# Ranking minibinder variants against Clostridium immunity protein Imm1

Target, Imm1 (possibly a single domain of it): MDFSSLVLMEVDPKDKKFLRELGSYEVSQGAEYITKFYCDGSDIFINFQTDRDVEDWEYSAIFYVFSKEAFANNGYKIEDKDDEYNPSWIVSFPYTEDREEIQKNLDLIGEIIESSLKDAYKEILGKEEEYK

Starting minibinder, 91 residues: QARSYELGSSEEDAEEVFEEIVEEFGDDLDEESREVLRELLRAAVRRGLSVKYQDPEEARLVFFDDGIPLLGIELGSIESLLQAALAIRRR

Structure prediction before any mutation:
């Protein structure tokens, strides 16, 4: 199984400008949804979105049905990012210097992203009239 | 020692950056990966991004929108290149 190698980048929390590279990590499950991977000095953030362009009705439908429960149950914060073309979210957890802990969290988050978005896609099937 | 490239407004500019990266790192990229990298750089040009290439040992590629990083990857796998392409292909 092949993996994406993503660079964790530290940014200035005030202006989000690049400060330095913190290291590289592997992602396999859920990688196709991840669009940002960065640290503001205190927390690590992962931005993810749908793996395809959605129609207008799908945008609202996916946000409505998407479950954040699995993220919260594992101690991750998650917020909607309702300013992108496609439905998007930001997941976060505290930064630690323990590389193995970061890798473990990234692996679990990727798994949850994939299952949560696939479940959302299934749940909106046949519901176009409900969301216009 | 990091290099930073200002991608221009044309695919020719993307090709020049592509050739420089391949010259420095090309032995680690197979033909399919090189083609994905070429298309990735062309997509970055269309979006007006800049790119940082970390040469020599780490071979990291990071894309910026006016100094704000989007996604960084290590070169060396097609999966990493495709992930970067996802991160930069919007609008």

The site on Imm1 centers on a strand running through Ser5, Val7 and Met9, with Phe18 and Glu21 nearby. The binder's strand 4 pairs with this strand, its strand 3 supplies side chains alongside, and its helix 3 lies against target Ala31 and Thr35.

All structures and binding outcomes here are computed, not measured. Each trial is compared with the reference, the best-ranked design up to that point, and every mutation is in the binder.

## Trial 1: I68V

Q: What does shortening Ile68 on strand 4 to valine do?

A: The predicted effect is positive, and I68V enters the reference. Isoleucine rests against target Lys16, whereas valine meets both Lys16 and Lys17, perhaps because it fits this loop more closely. Binder Gln83 also gains a hydrogen bond to target Ser4.

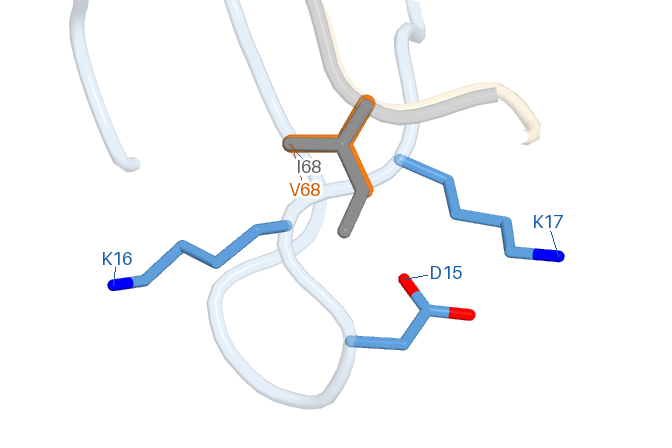
I68V beside target Asp15, Lys16 and Lys17, with the old side chain gray, the new one orange and target residues blue. Throughout, dashed lines are the polar contacts of just the one model drawn; the description keeps to bonds found in a majority of the models.

## Trial 2: R90S

Q: How does serine compare with Arg90, in the loop after helix 3?

A: The ranking is about unchanged, so the reference stays. Arginine lies against target Gln49 and Asp51 and hydrogen-bonds to the Asp51 backbone, while serine only grazes Thr35 and Gln49. The lost contacts may matter little, or be offset by new packing between binder Leu86 and target Glu32.

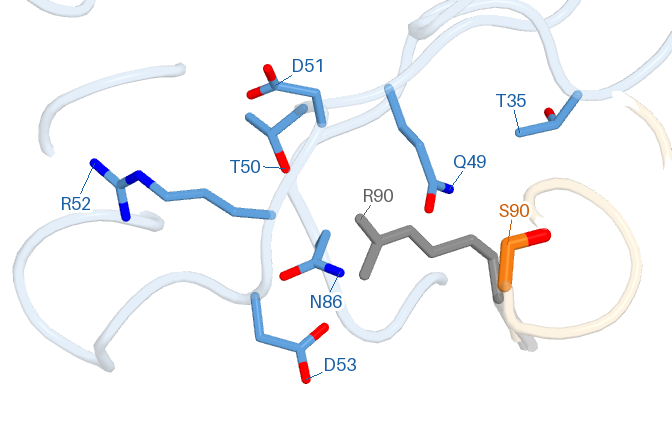
R90S with target Thr35, Gln49 and Asp51.

## Trial 3: G72E

Q: What happens when Gly72 on strand 4 becomes glutamate?

A: The variant ranks far worse. Glycine pairs backbone to backbone with target Val7, but with glutamate the binder cannot be placed reliably. The paired strands probably leave little room for a side chain here.

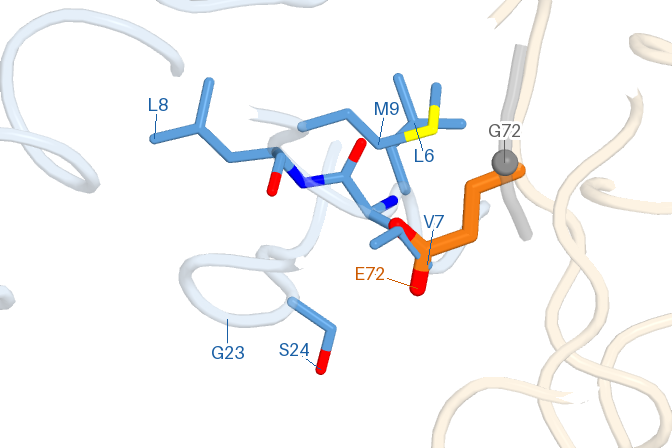
G72E laid onto the reference pose, near target Val7, Met9 and Ser24.

## Trial 4: L71W

Q: How does tryptophan fare in place of Leu71 on strand 4?

A: It is predicted to weaken binding greatly. Leucine nestles against target Leu6 and Lys36, and the variant has no dependable bound arrangement. Both side chains are hydrophobic, so size and shape are the likely obstacles.

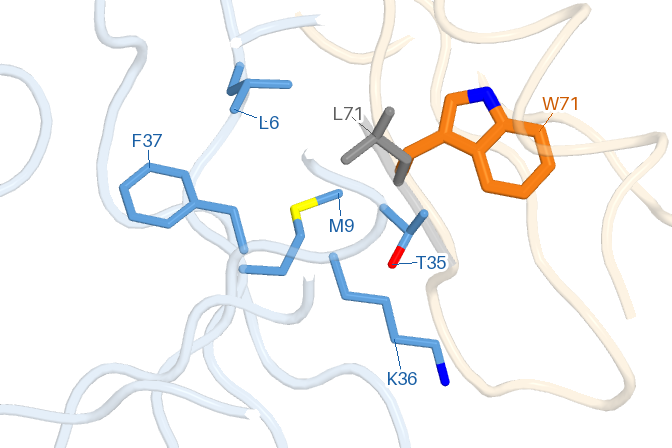
L71W among target Leu6, Lys36 and Phe37.

## Trial 5: V68N

Q: What follows from exchanging Val68 for asparagine?

A: The predicted effect is strongly negative. Valine's packing against target Lys16 and Lys17 gives way to an uncertain complex. Lysine has a long hydrocarbon stem, which plausibly suits valine or isoleucine better than a polar amide.

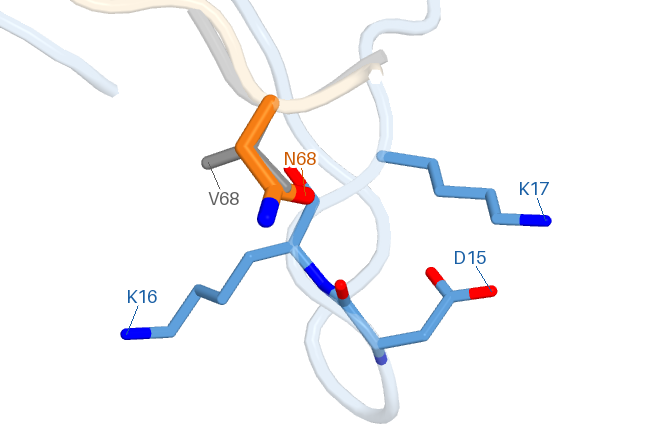
V68N next to target Lys16 and Lys17.

## Trial 6: I73N

Q: What does asparagine do at Ile73 on strand 4?

A: This design ranks much worse. Isoleucine only brushes target Ser5, Leu6 and Val7, so direct contacts do not explain why the variant lacks a reliable placement. Ile73 may instead support the binder's own fold.

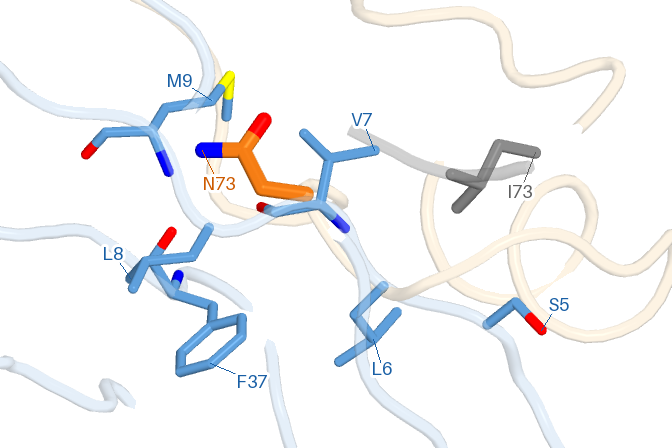
I73N overlaid on the reference pose, with target Ser5, Leu6 and Val7.

## Trial 7: D66Q+Q83L

Q: What comes of glutamine at loop residue Asp66 together with leucine at Gln83 on helix 3?

A: The pair is predicted to weaken binding. Either residue at 66 hardly reaches target Lys17. Leu83 still packs against target Leu6 and Ala31, but cannot make glutamine's hydrogen bonds to Ser4 and the Ala31 backbone. Binder Glu74 also loses its backbone pairing with target Ser5. These losses could explain the result, although neither mutation is tested alone.

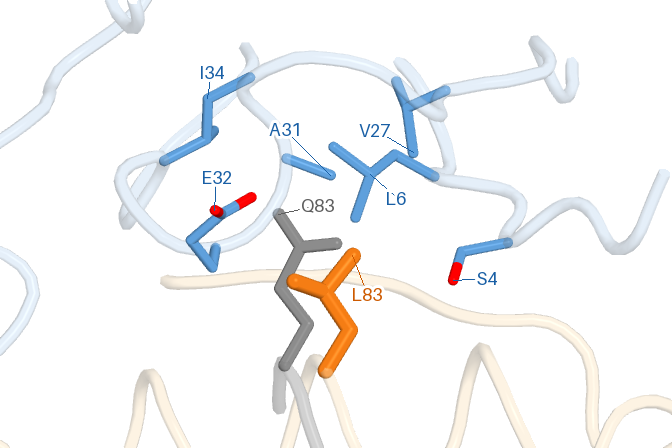
Q83L with target Ser4, Leu6 and Ala31.

## Trial 8: F64W

Q: How does the design respond when Phe64 on strand 3 becomes tryptophan?

A: Predicted binding weakens sharply. Phenylalanine sits against target Phe18, and tryptophan yields no convincing complex. Aromatic character alone seems insufficient, and the larger ring system may not fit.

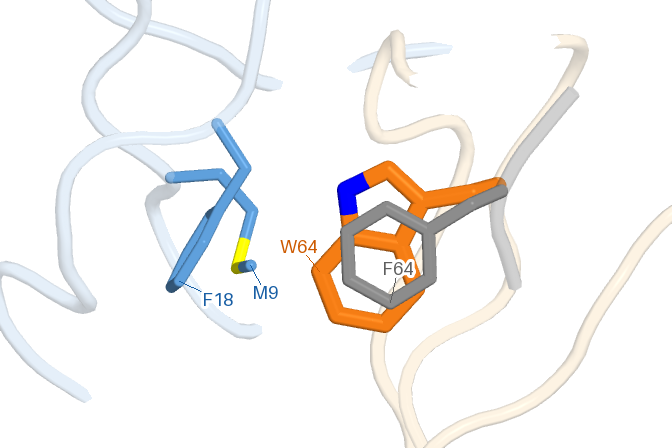
F64W beside target Met9 and Phe18.

## Trial 9: E74L

Q: What is the effect of leucine at Glu74 on strand 4?

A: The predicted effect is negative and large. Glu74 pairs with the backbone of target Ser5, lies against Ser5 and Ser24, and hydrogen-bonds to Ser24. With leucine, the binding mode is unresolved. These serines probably favor a side chain that can accept hydrogen bonds.

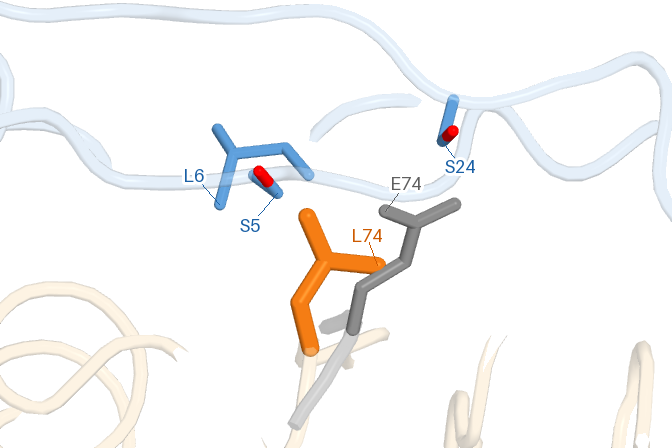
E74L superimposed on the reference pose, near target Ser5 and Ser24.

## Trial 10: G72A

Q: What does adding a methyl group at Gly72 do?

A: Alanine ranks far worse. No trustworthy arrangement emerges to show whether the backbone bond to target Val7 survives. Since alanine is neutral, this result and G72E together suggest a limit on space more than on charge.

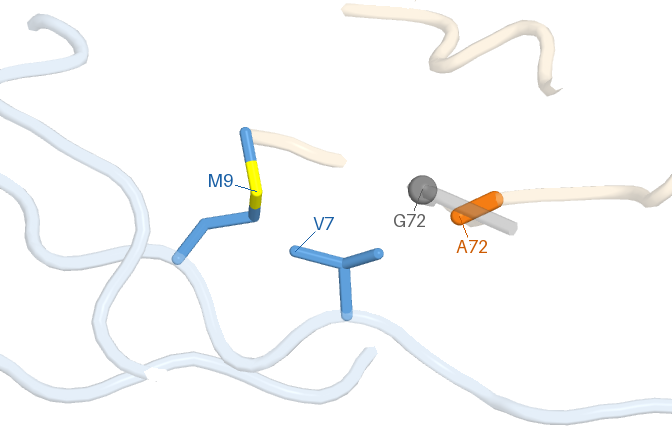
G72A with target Val7 and Met9.

## Trial 11: V62I

Q: What does lengthening Val62 on strand 3 to isoleucine do?

A: It is predicted to strengthen binding, and the reference becomes V62I+I68V. Valine packs against target Met9, while isoleucine also reaches Phe18 and Glu21. The added carbon appears to fill spare room while keeping the branched shape that suits a strand.

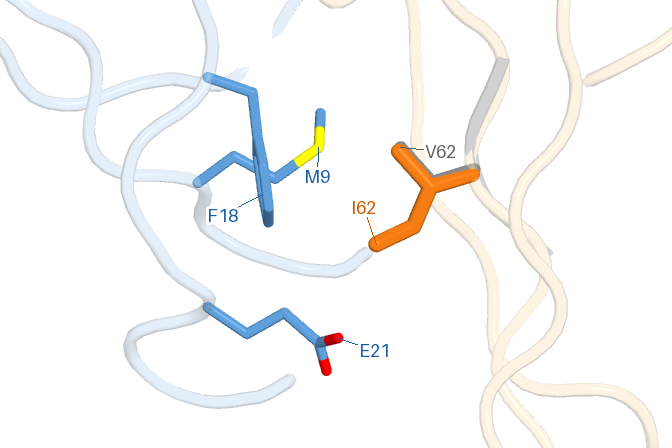
V62I among target Met9, Phe18 and Glu21.

## Trial 12: P69D

Q: How does aspartate compare with Pro69 on strand 4?

A: It ranks much worse. Proline covers the hydrophobic patch of target Met9, Val11 and Phe18, whereas the variant's position on the target is uncertain. Burying a charge there is probably costly, and losing proline's rigidity may add to the cost.

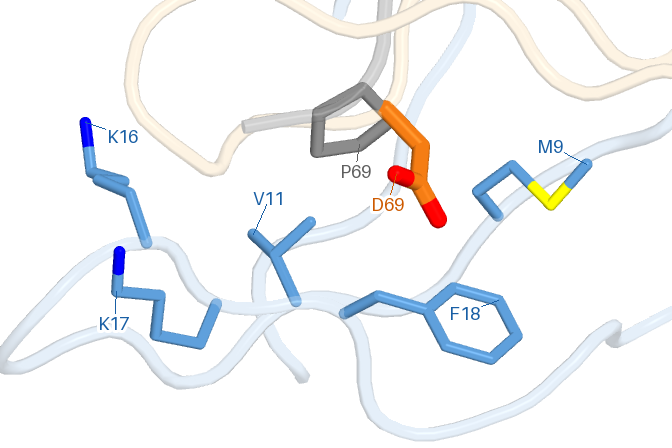
P69D facing target Met9, Val11 and Phe18.

## Trial 13: S80N+R91K

Q: What happens with asparagine at Ser80 on helix 3 and lysine at the terminal Arg91?

A: Together they have a strongly negative predicted effect. Asn80 keeps serine's hydrogen bond to the target Ser5 backbone and adds packing against Ser4 and Ser5. Lys91 loses arginine's packing and backbone bond with target Tyr85, finding no lasting partner.

Elsewhere, hydrogen bonds from binder Glu74 to target Ser5 and from binder Ser77 to target Phe3 disappear, though binder Asp66 gains one to target Lys17. Crowding at 80, a looser tail or both could be responsible.

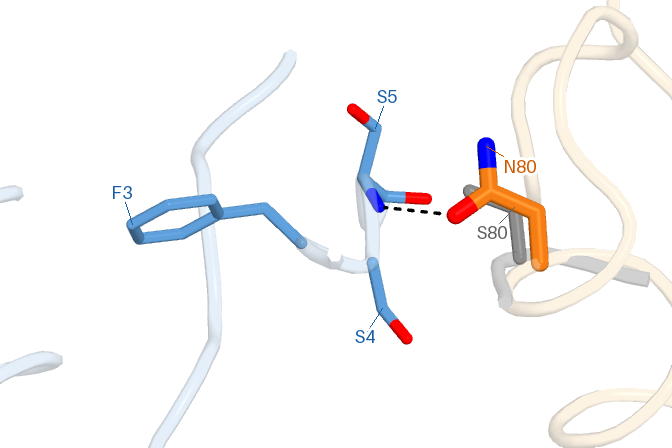
S80N beside target Phe3, Ser4 and Ser5.

## Trial 14: Q83R

Q: How does arginine fare in place of Gln83?

A: It is predicted to weaken binding severely. Glutamine fits against target Ser4, Leu6 and Ala31, hydrogen-bonding to Ser4 and the Ala31 backbone. The arginine variant has no well-defined complex. Consistent with trial 7, this spot seems to suit a neutral, polar side chain of moderate length.

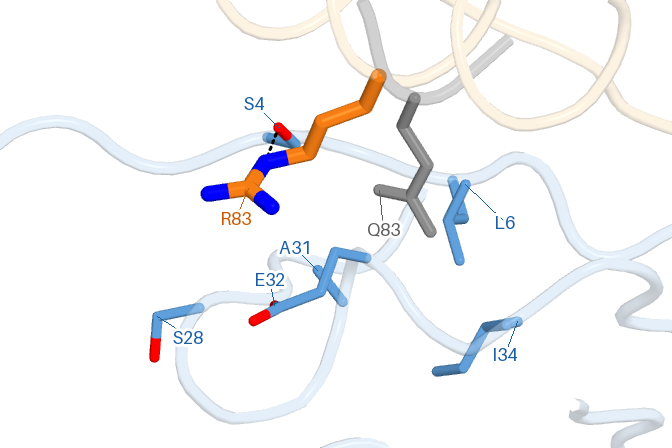
Q83R near target Ser4, Leu6, Ala31 and Glu32.

## Trial 15: A87Q

Q: What follows when Ala87 on helix 3 becomes glutamine?

A: The design ranks worse. Alanine makes only light contact with target Thr35, while glutamine packs against it and hydrogen-bonds to the Ile34 backbone. These added contacts do not explain the decline.

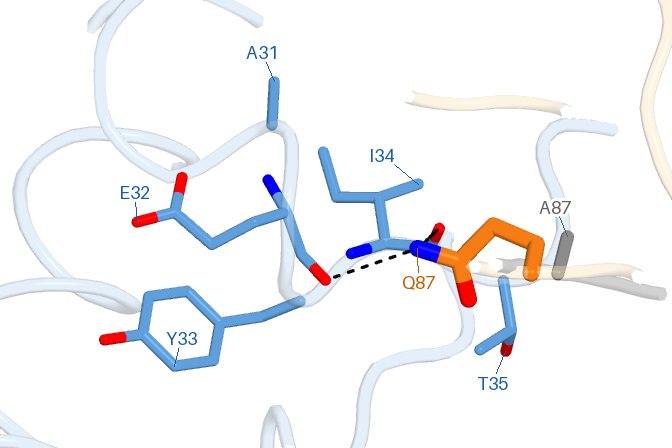
A87Q with target Ile34 and Thr35.

## Trial 16: L86R+R90S

Q: What does arginine at Leu86 on helix 3 do alongside serine at Arg90?

A: The combination ranks better, and both mutations join the reference. Leucine scarcely meets target Glu32, but arginine lies against it, bringing a complementary charge. Ser90 gives up arginine's hydrogen bonds to the backbone of target Thr50 and Asp51. Meanwhile, binder Arg91 gains a salt bridge to target Asp53 and backbone hydrogen bonding with Asn86.

R90S alone makes little difference in trial 2, which points to Arg86 or to cooperation between the mutations, though that trial uses an earlier reference.

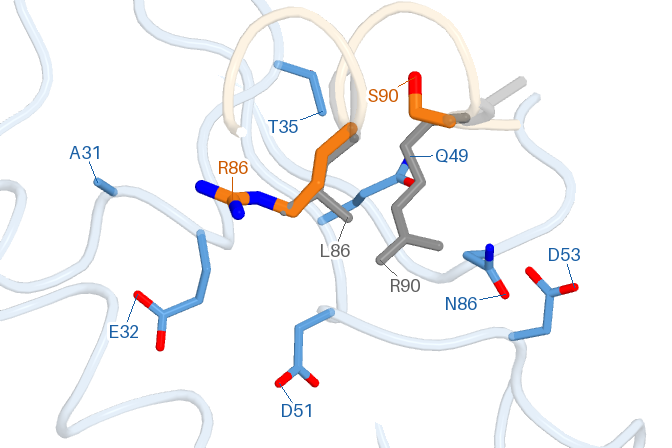
L86R+R90S with target Glu32, Gln49, Asp53 and Asn86.

## Trial 17: R60K

Q: How does lysine compare with Arg60 on strand 3?

A: The predicted effect is negative. Both residues rest on target Val7 and form a salt bridge with Glu21, but binder Lys52 loses its own bridge to that glutamate. Arginine's geometry may let the positive groups share Glu21 more easily.

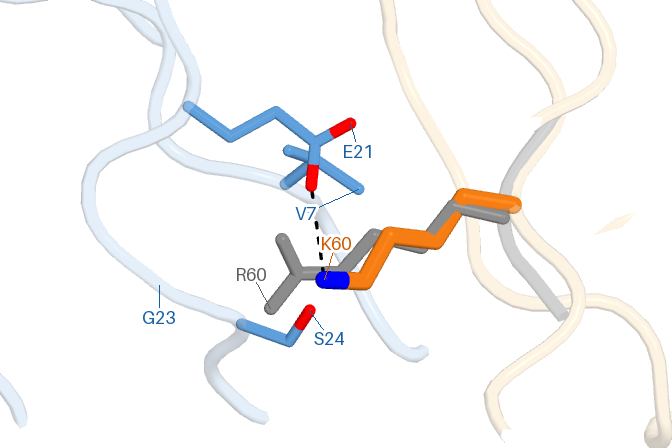
R60K beside target Val7 and Glu21.

## Trial 18: K52L+R86K

Q: What comes of leucine at Lys52 on strand 2 together with lysine at Arg86?

A: This pair ranks worse. Leu52 forfeits the salt bridge to target Glu21 and only skims Phe18. Lys86 stays against target Glu32 and adds a hydrogen bond to its backbone, while contacts shift around binder Arg60, Ile62 and Arg91. The missing bridge is a plausible cause, but the mutations' effects cannot be separated.

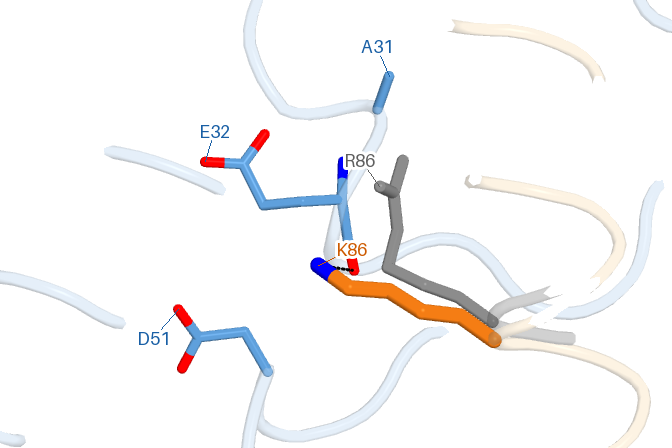
R86K near target Ala31, Glu32 and Asp51.

## Trial 19: G72A

Q: What does alanine at Gly72 do now that the reference also carries V62I+L86R+R90S?

A: Again it is predicted to weaken binding greatly. Ala72 keeps the backbone bond to target Val7 and packs against Val7 and Met9. However, binder Ile62 trades target Met9 and Glu21 for Phe18, and binder Lys52 loses its salt bridge. The methyl group seems to make its contacts at its neighbors' expense.

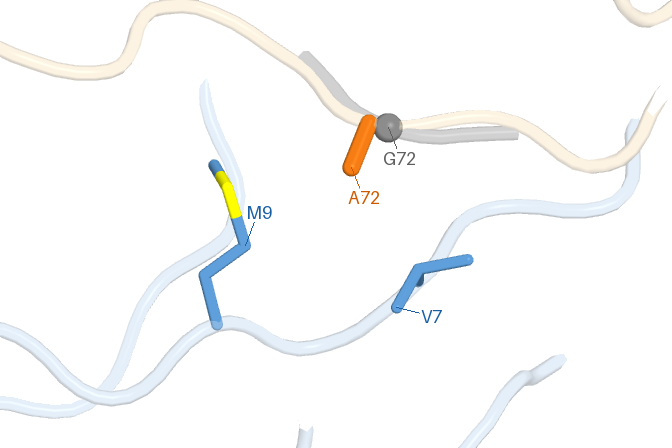
G72A alongside target Val7 and Met9.

## V62I+I68V+L86R+R90S

The best design overall is the reference from trial 16. It ranks far better than the start, and its interface is predicted with confidence.

Its sequence: QARSYELGSSEEDAEEVFEEIVEEFGDDLDEESREVLRELLRAAVRRGLSVKYQDPEEARLIFFDDGVPLLGIELGSIESLLQAARAIRSR

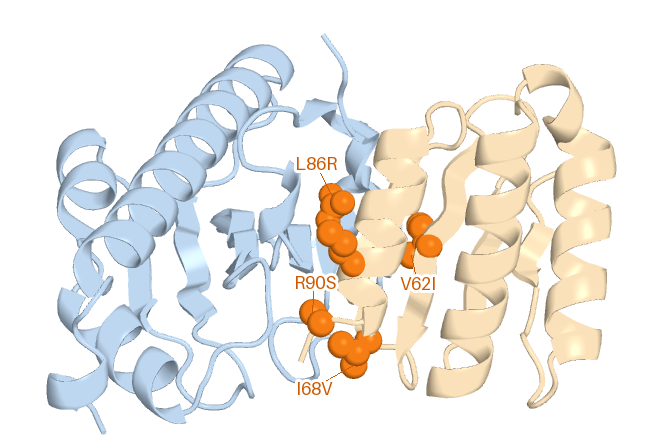
The whole complex, with the target pale blue, the binder pale orange and the side chains of V62I+I68V+L86R+R90S as orange spheres.

## What Imm1 wants from a binder

The predictions favor close strand pairing, with glycine at binder position 72 opposite target Val7 and polar Glu74 beside target Ser5 and Ser24. Around this they favor closely fitted hydrophobic residues: binder Ile62, Phe64 and Pro69 over the target's Met9, Val11 and Phe18 patch, Val68 against target Lys16, and Leu71 against target Leu6 and Lys36. Binder Ile73 also appears important despite its slight contact.

Among polar contacts, the preferred design has binder Lys52 and Arg60 sharing target Glu21, and binder Ser80 and Gln83 hydrogen-bonding around target Ser4, Ser5 and Ala31. It keeps Ala87 small, and combines Ser90 with Arg86 and Arg91, which face the target's acidic Glu32 and Asp53.

The predictions disfavor even a small side chain at 72, tryptophan at 64 or 71, polar replacements at 68, 69 or 73, leucine at 74 and arginine at 83. Extra contacts or a conserved charge do not ensure a better ranking, so each mutation is best judged together with its effect on neighboring residues.